Biochemist: The target is mitochondrial Cx9C motif-containing protein 4 from leotiomyceta, possibly a single domain of it: MGEMEKDLQTDPPCHPRACAIQNCIQRNNYNEEKCRKEVDALYECCNAFYEKQGVNASTVSCPKYSLLKLKMQQRAKGIS

The starting design is an 83-residue minibinder: NSLLSDGEKRALIKIIVRGMREAADEVEGFERFMLRFLANGLQRAEKAGDFERAKEVIRAAYRMFSEDTPEELKRRIREYIAQ

Structural biologist: All structures and effects on binding here are computed, not measured, and reflect how a structure prediction model judges the interface.

Biochemist: Does binding rise after Val57Phe in the binder?

Structural biologist: No, it is predicted to fall. Val57, in helix 3, rests against the target's Tyr30, and with phenylalanine there is no reliable docked structure. The larger ring may simply lack room. The starting design remains the running best.

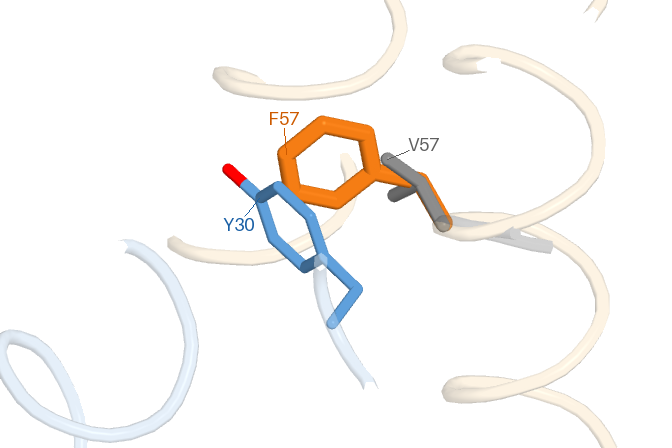
Val57Phe laid onto the earlier design's pose near target Tyr30, with the old side chain gray, the new one orange and target residues blue. Each close-up shows one of several predicted models, with close polar atoms joined by dashes; the discussion ignores those that don't recur across predictions.

Biochemist: Is a design with Gly29Ile and Phe37Ser likely to gain or lose affinity?

Structural biologist: It is expected to lose affinity. The binder's loop residue Gly29 only grazes target Thr59, Val60 and Cys62, whereas Phe37, in helix 2, lies against target Gln22, Ile25, Gln26 and Tyr30. Losing that ring is a plausible cause, but the variant's placement is uncertain and the two effects cannot be separated.

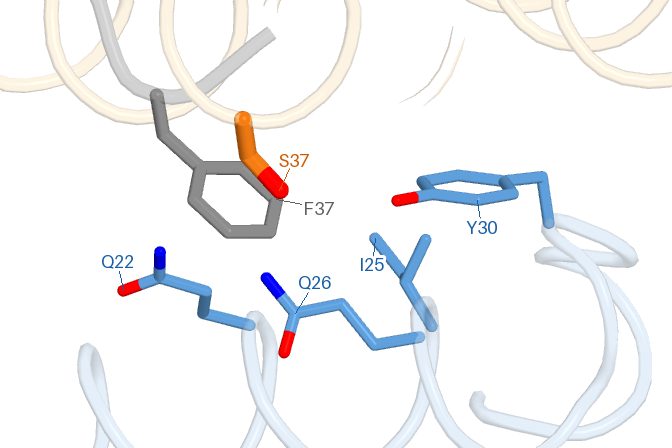
Phe37Ser beside target Gln22, Ile25, Gln26 and Tyr30.

Biochemist: How about Phe30Tyr: better binder, worse binder, or equivalent?

Structural biologist: About equivalent in the prediction, so Phe30 stays. In helix 2, it contacts target Ile21, Leu42, Ser61, Cys62 and Pro63, with backbone-to-backbone hydrogen bonds to Val60 and Cys62. Tyrosine loses the Ile21 contact and the Cys62 hydrogen bond, but its similar ring apparently preserves enough packing.

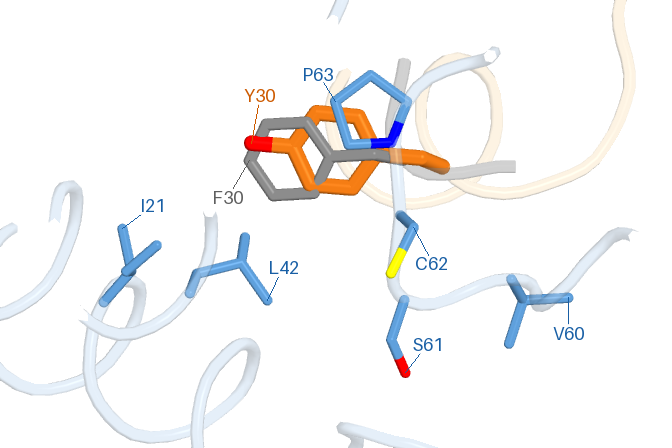
Phe30Tyr among target Ile21, Leu42, Val60, Ser61, Cys62 and Pro63.

Biochemist: Does binding rise with Phe33Ile and Phe37Trp together?

Structural biologist: No, computed binding falls. Phe33, in helix 2, sits against target Ala18 and Gln22, next to the patch covered by the binder's Phe37. The variant has no dependable pose. Tryptophan might be too bulky, though either substitution could be responsible.

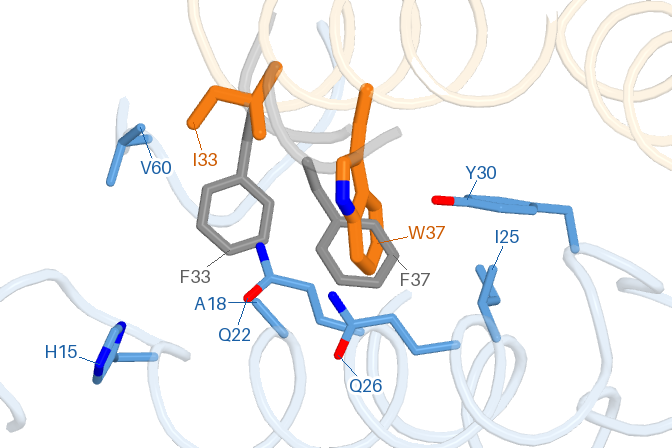
Phe33Ile and Phe37Trp near target Ala18, Gln22, Ile25, Gln26 and Tyr30.

Biochemist: Would Arg63His gain or lose affinity?

Structural biologist: Likely neither; predicted affinity holds, and the running best is unchanged. Arg63, in helix 3, forms a salt bridge with target Glu32, which the shorter histidine hardly reaches. That charge pair seems dispensable here.

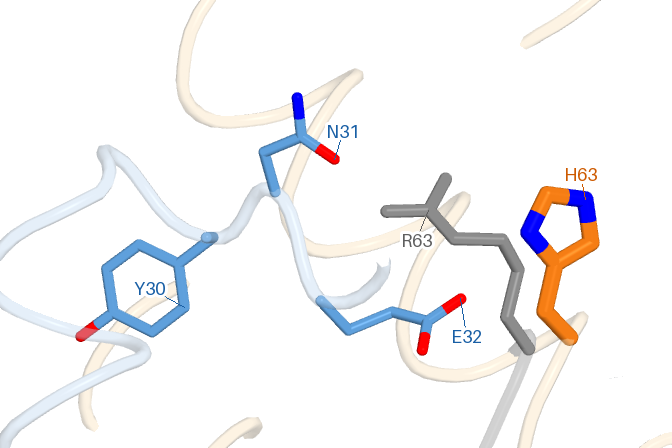
Arg63His beside target Tyr30, Asn31 and Glu32.

Biochemist: Is Phe37His alone better, worse, or equivalent?

Structural biologist: A worse binder, as modelled, with no trustworthy placement. Histidine keeps a ring but is smaller and more polar, so it probably covers target Ile25 and Tyr30 less well than phenylalanine does.

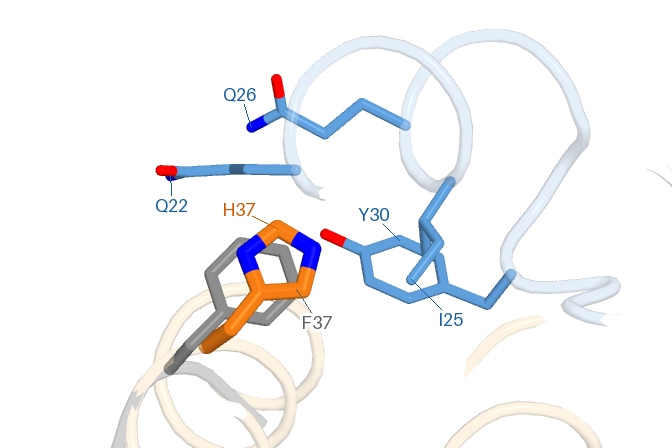
Phe37His with target Gln22, Ile25, Gln26 and Tyr30.

Biochemist: Does binding rise after Phe37Gln?

Structural biologist: No, it is predicted to fall. Glutamine could in principle hydrogen-bond to target Gln22 or Gln26, but no convincing complex emerges. I infer that this patch prefers a flat hydrophobic face despite its polar residues. The starting design is still the running best.

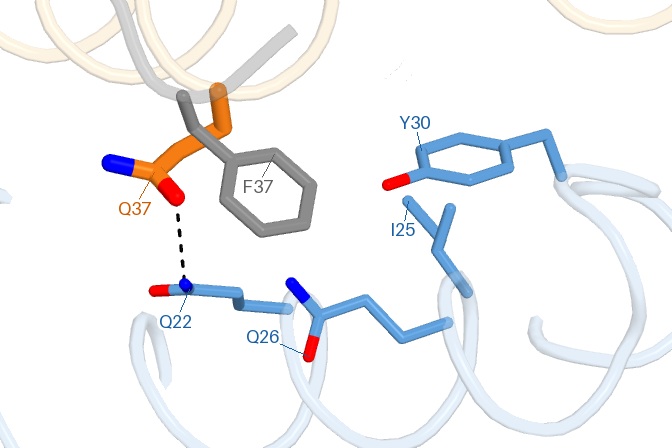
Phe37Gln with target Gln22, Ile25, Gln26 and Tyr30.

Biochemist: Is Glu56Asn likely to gain or lose affinity?

Structural biologist: A large gain is predicted, making this the running best. Glu56, in helix 3, only brushes target Asn29 and Tyr30. Asparagine hydrogen-bonds to the Asn29 backbone and settles against Tyr30, probably because its shorter, neutral side chain can donate a hydrogen bond where glutamate cannot. The binder's Arg53 and Ala60 also gain contacts with target Tyr30 and Glu32, respectively, although its Arg63 now approaches the like-charged target Arg36.

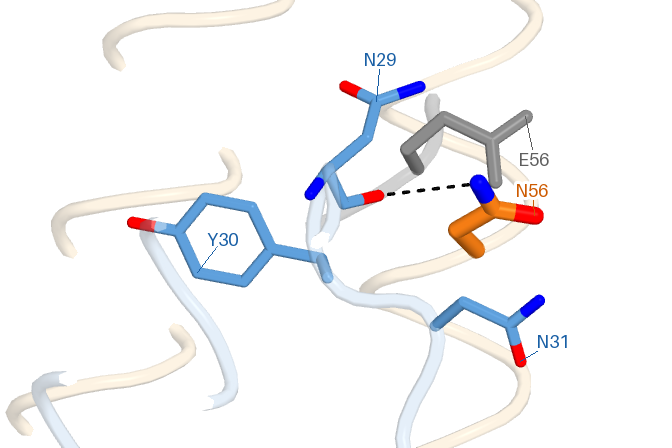
Glu56Asn beside target Asn29, Tyr30 and Asn31.

Biochemist: With Asn56 in place, is Glu31Met better, worse, or equivalent?

Structural biologist: A worse binder by prediction. Glu31, in helix 2, leans on target Pro63, while methionine merely skims Leu67. Packing is also lost between binder Ala60 and target Glu32, and between binder Glu67 and target Leu70, suggesting a wider shift in the fit.

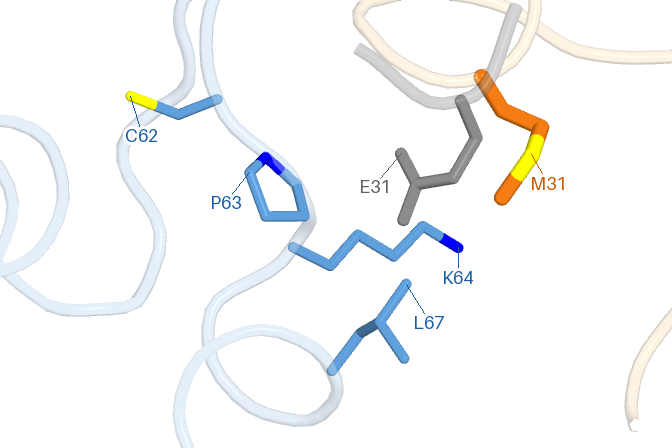
Glu31Met near target Cys62, Pro63, Lys64 and Leu67.

Biochemist: Does binding rise after Arg53Tyr?

Structural biologist: No, modelled binding falls sharply. Arg53, in helix 3, hydrogen-bonds to target Asn29 and lies along both Asn29 and Tyr30. The variant cannot be placed reliably. A rigid ring presumably cannot reproduce arginine's flexible reach and polar tip.

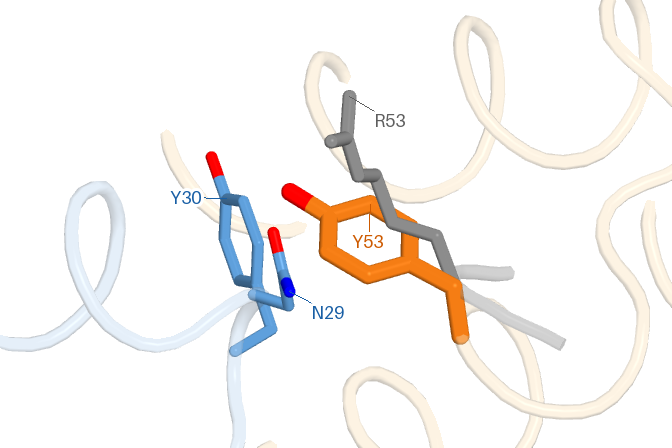
Arg53Tyr beside target Asn29 and Tyr30.

Biochemist: Would Phe33Gly gain or lose affinity?

Structural biologist: It is expected to gain, and it becomes the running best. Phe33 contacts target Gln22, which glycine scarcely touches, but the binder's neighboring Met34 now packs there. Removing the ring may let helix 2 sit more favorably, so an aromatic residue at the interface is not necessarily helping.

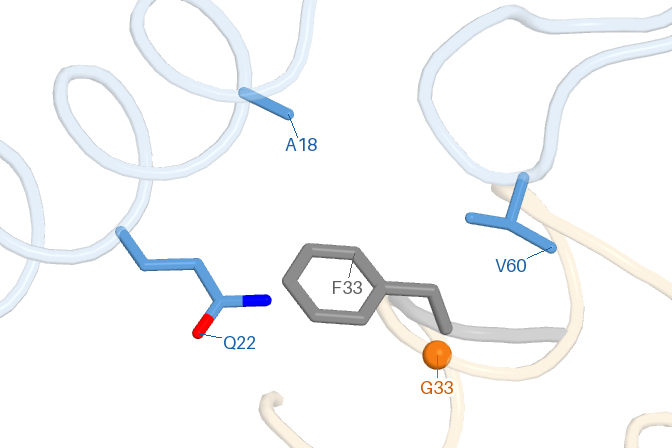
Phe33Gly near target Ala18, Gln22 and Val60.

Biochemist: Take Phe37Asn with Gly41Leu: better, worse, or equivalent?

Structural biologist: A far worse binder in the prediction, without a credible docked arrangement. Asparagine removes the ring that covers target Gln22, Ile25, Gln26 and Tyr30, in keeping with the other losses at position 37. Gly41, also in helix 2, just brushes target Tyr30, so leucine could add crowding, but its share is unknown.

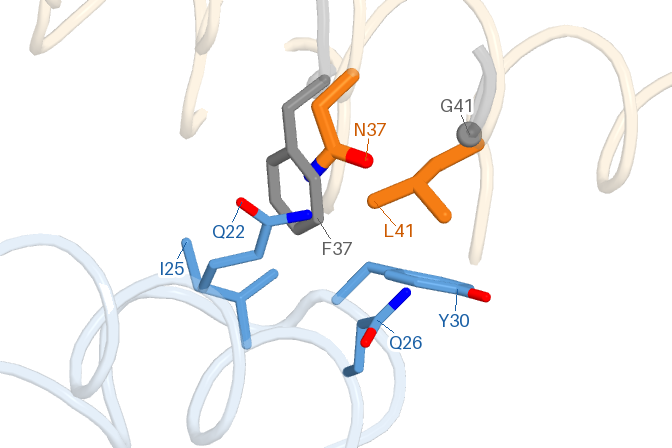
Phe37Asn and Gly41Leu with target Gln22, Ile25, Gln26 and Tyr30.

Biochemist: Does binding rise with Met34Glu and Gly41Ser?

Structural biologist: No, predicted binding drops steeply, and the pose is uncertain. Met34 nestles against target Ile21 and Gln22, and putting a charge beside that isoleucine is probably costly. Serine also adds a side chain near target Tyr30, so I cannot blame either alone.

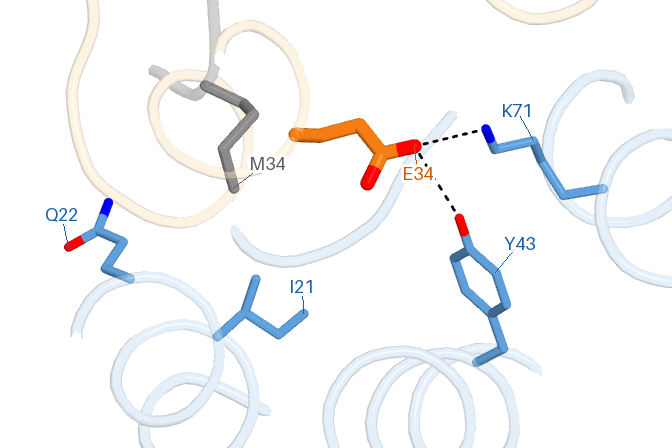
Met34Glu with target Ile21, Gln22, Tyr43 and Lys71.

Biochemist: Is Val57Ala with Ser66Trp likely to gain or lose affinity?

Structural biologist: A gain is predicted, and both enter the running best. Alanine keeps valine's contact with target Tyr30, while binder Arg53 gains packing against target Asn29, and binder Asn56 against target Asn31. Loop position 66 makes no consistent target contact as either residue. A smaller residue at 57 may let helix 3 fit more closely, but neither substitution is tested alone.

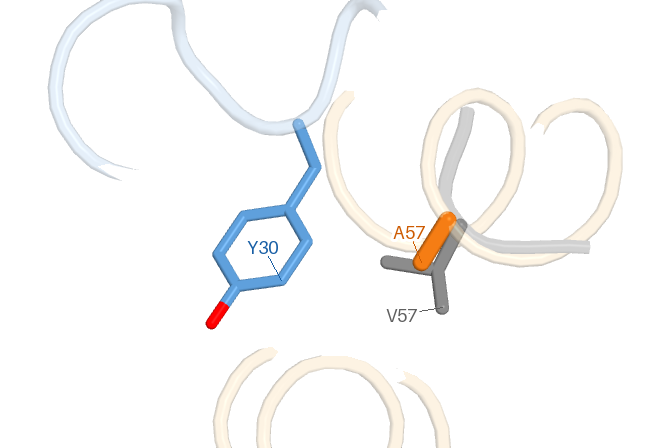
Val57Ala beside target Tyr30.

Biochemist: And Ala57Ile: better, worse, or equivalent?

Structural biologist: A much worse binder, as computed, so alanine stays. Both residues touch target Tyr30, and the contacts alone do not explain the drop. Together with Val57Phe, it suggests that space here is tight.

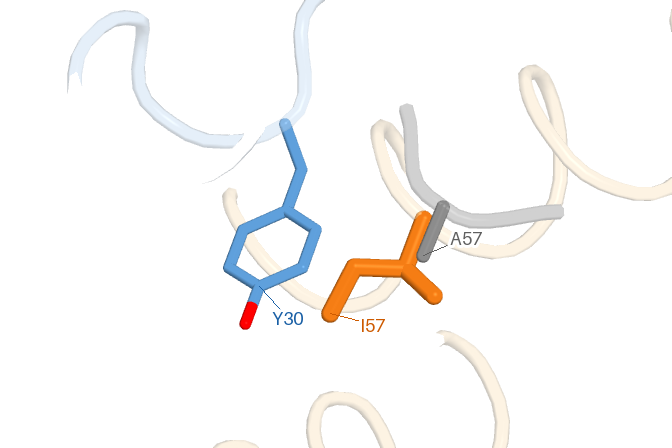
Ala57Ile beside target Tyr30.

Biochemist: Does binding rise after Phe30Asn with Arg63Phe?

Structural biologist: No, a large fall is predicted, with no reliable pose. In the running best, Phe30 contacts target Leu42, Ser61, Cys62 and Pro63, and its backbone bonds to Val60. Arg63 makes a salt bridge with target Glu33 and a backbone hydrogen bond with Lys71. Since histidine is tolerated at 63 in the starting design, I suspect the lost ring at 30, though both may matter.

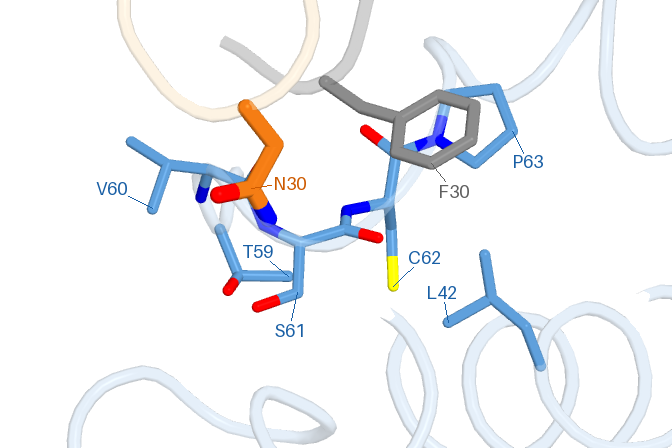
Phe30Asn laid onto the earlier design's pose, near target Leu42, Thr59, Val60, Ser61, Cys62 and Pro63.

Biochemist: Would Glu31Pro with Asp68Glu gain or lose affinity?

Structural biologist: The pair is expected to gain, and this becomes the running best. Glu31 has no stable target contact at this stage, whereas proline rests against target Pro63. In the binder's loop, Asp68 pairs with target Lys64; the longer glutamate instead forms a salt bridge with Lys71 and lies against Leu67.

Elsewhere, binder Phe30 gains a backbone hydrogen bond with target Cys62, Met34 reaches target Ile25, and Arg63 pairs with target Glu32. In exchange, Phe30 loses packing against target Ser61 and Pro63, as does Arg53 against target Asn29. Proline may steady the start of helix 2 while glutamate adds reach, but their contributions cannot be separated.

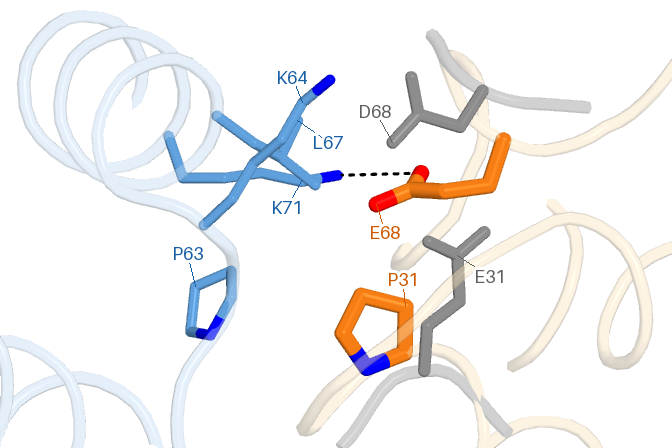
Glu31Pro and Asp68Glu near target Pro63, Lys64, Leu67 and Lys71.

Biochemist: Is Glu67Asn better, worse, or equivalent?

Structural biologist: Roughly equivalent in predicted binding, so Glu67 stays. This loop residue touches target Leu70, hydrogen-bonds to Gln74 and forms a salt bridge with Lys71. Asparagine loses only the salt bridge, perhaps at little cost because the binder's Glu68 can also pair with that lysine.

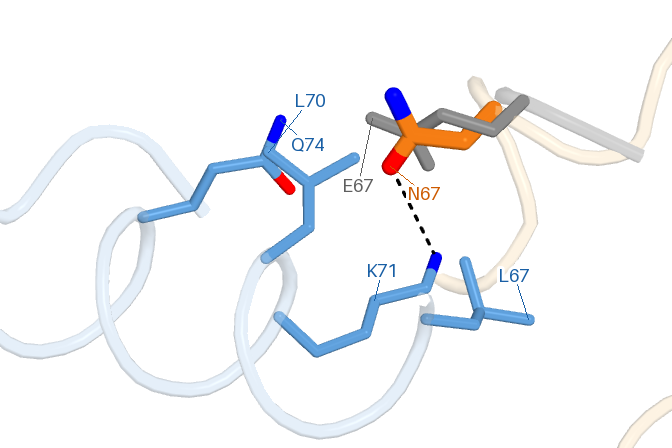
Glu67Asn near target Leu67, Leu70, Lys71 and Gln74.

Biochemist: Which design ranks best overall?

Structural biologist: The one carrying Glu31Pro, Phe33Gly, Glu56Asn, Val57Ala, Ser66Trp and Asp68Glu. Its interface is confidently modelled, and it is predicted to bind far better than the start. Its sequence is: NSLLSDGEKRALIKIIVRGMREAADEVEGFPRGMLRFLANGLQRAEKAGDFERAKNAIRAAYRMFWEETPEELKRRIREYIAQ

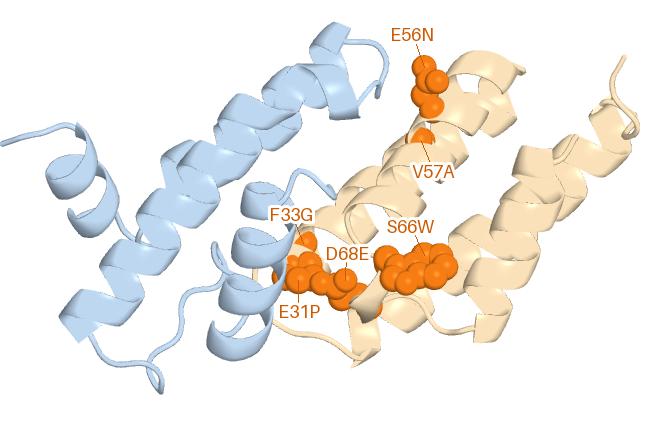
The whole final complex, with the target pale blue, the binder pale orange and side chains that differ from the start as orange spheres.

Biochemist: So what does this target want from a binder?

Structural biologist: The predictions favor a hydrophobic face on helix 2. Binder position 30 suits an aromatic ring against target Ile21 and Leu42, with backbone hydrogen bonds to Val60 and Cys62. Met34 covers target Ile21, Gln22 and Ile25, and Phe37 spans target Gln22, Ile25, Gln26 and Tyr30. At 33, glycine beats phenylalanine.

Around target Asn29 and Tyr30, they favor hydrogen-bond donors on helix 3, Arg53 and Asn56, beside a small Ala57. Pro31 and Glu68, favored as a pair, meet target Pro63, Leu67 and Lys71, while the salt bridges from binder positions 63 and 67 each appear dispensable.

They argue against replacing Phe37, adding bulk at 57, or putting tyrosine at 53 or methionine at 31. Asparagine at 30, a charge at 34 and anything larger than glycine at 41 also look risky, although that evidence comes only from paired substitutions.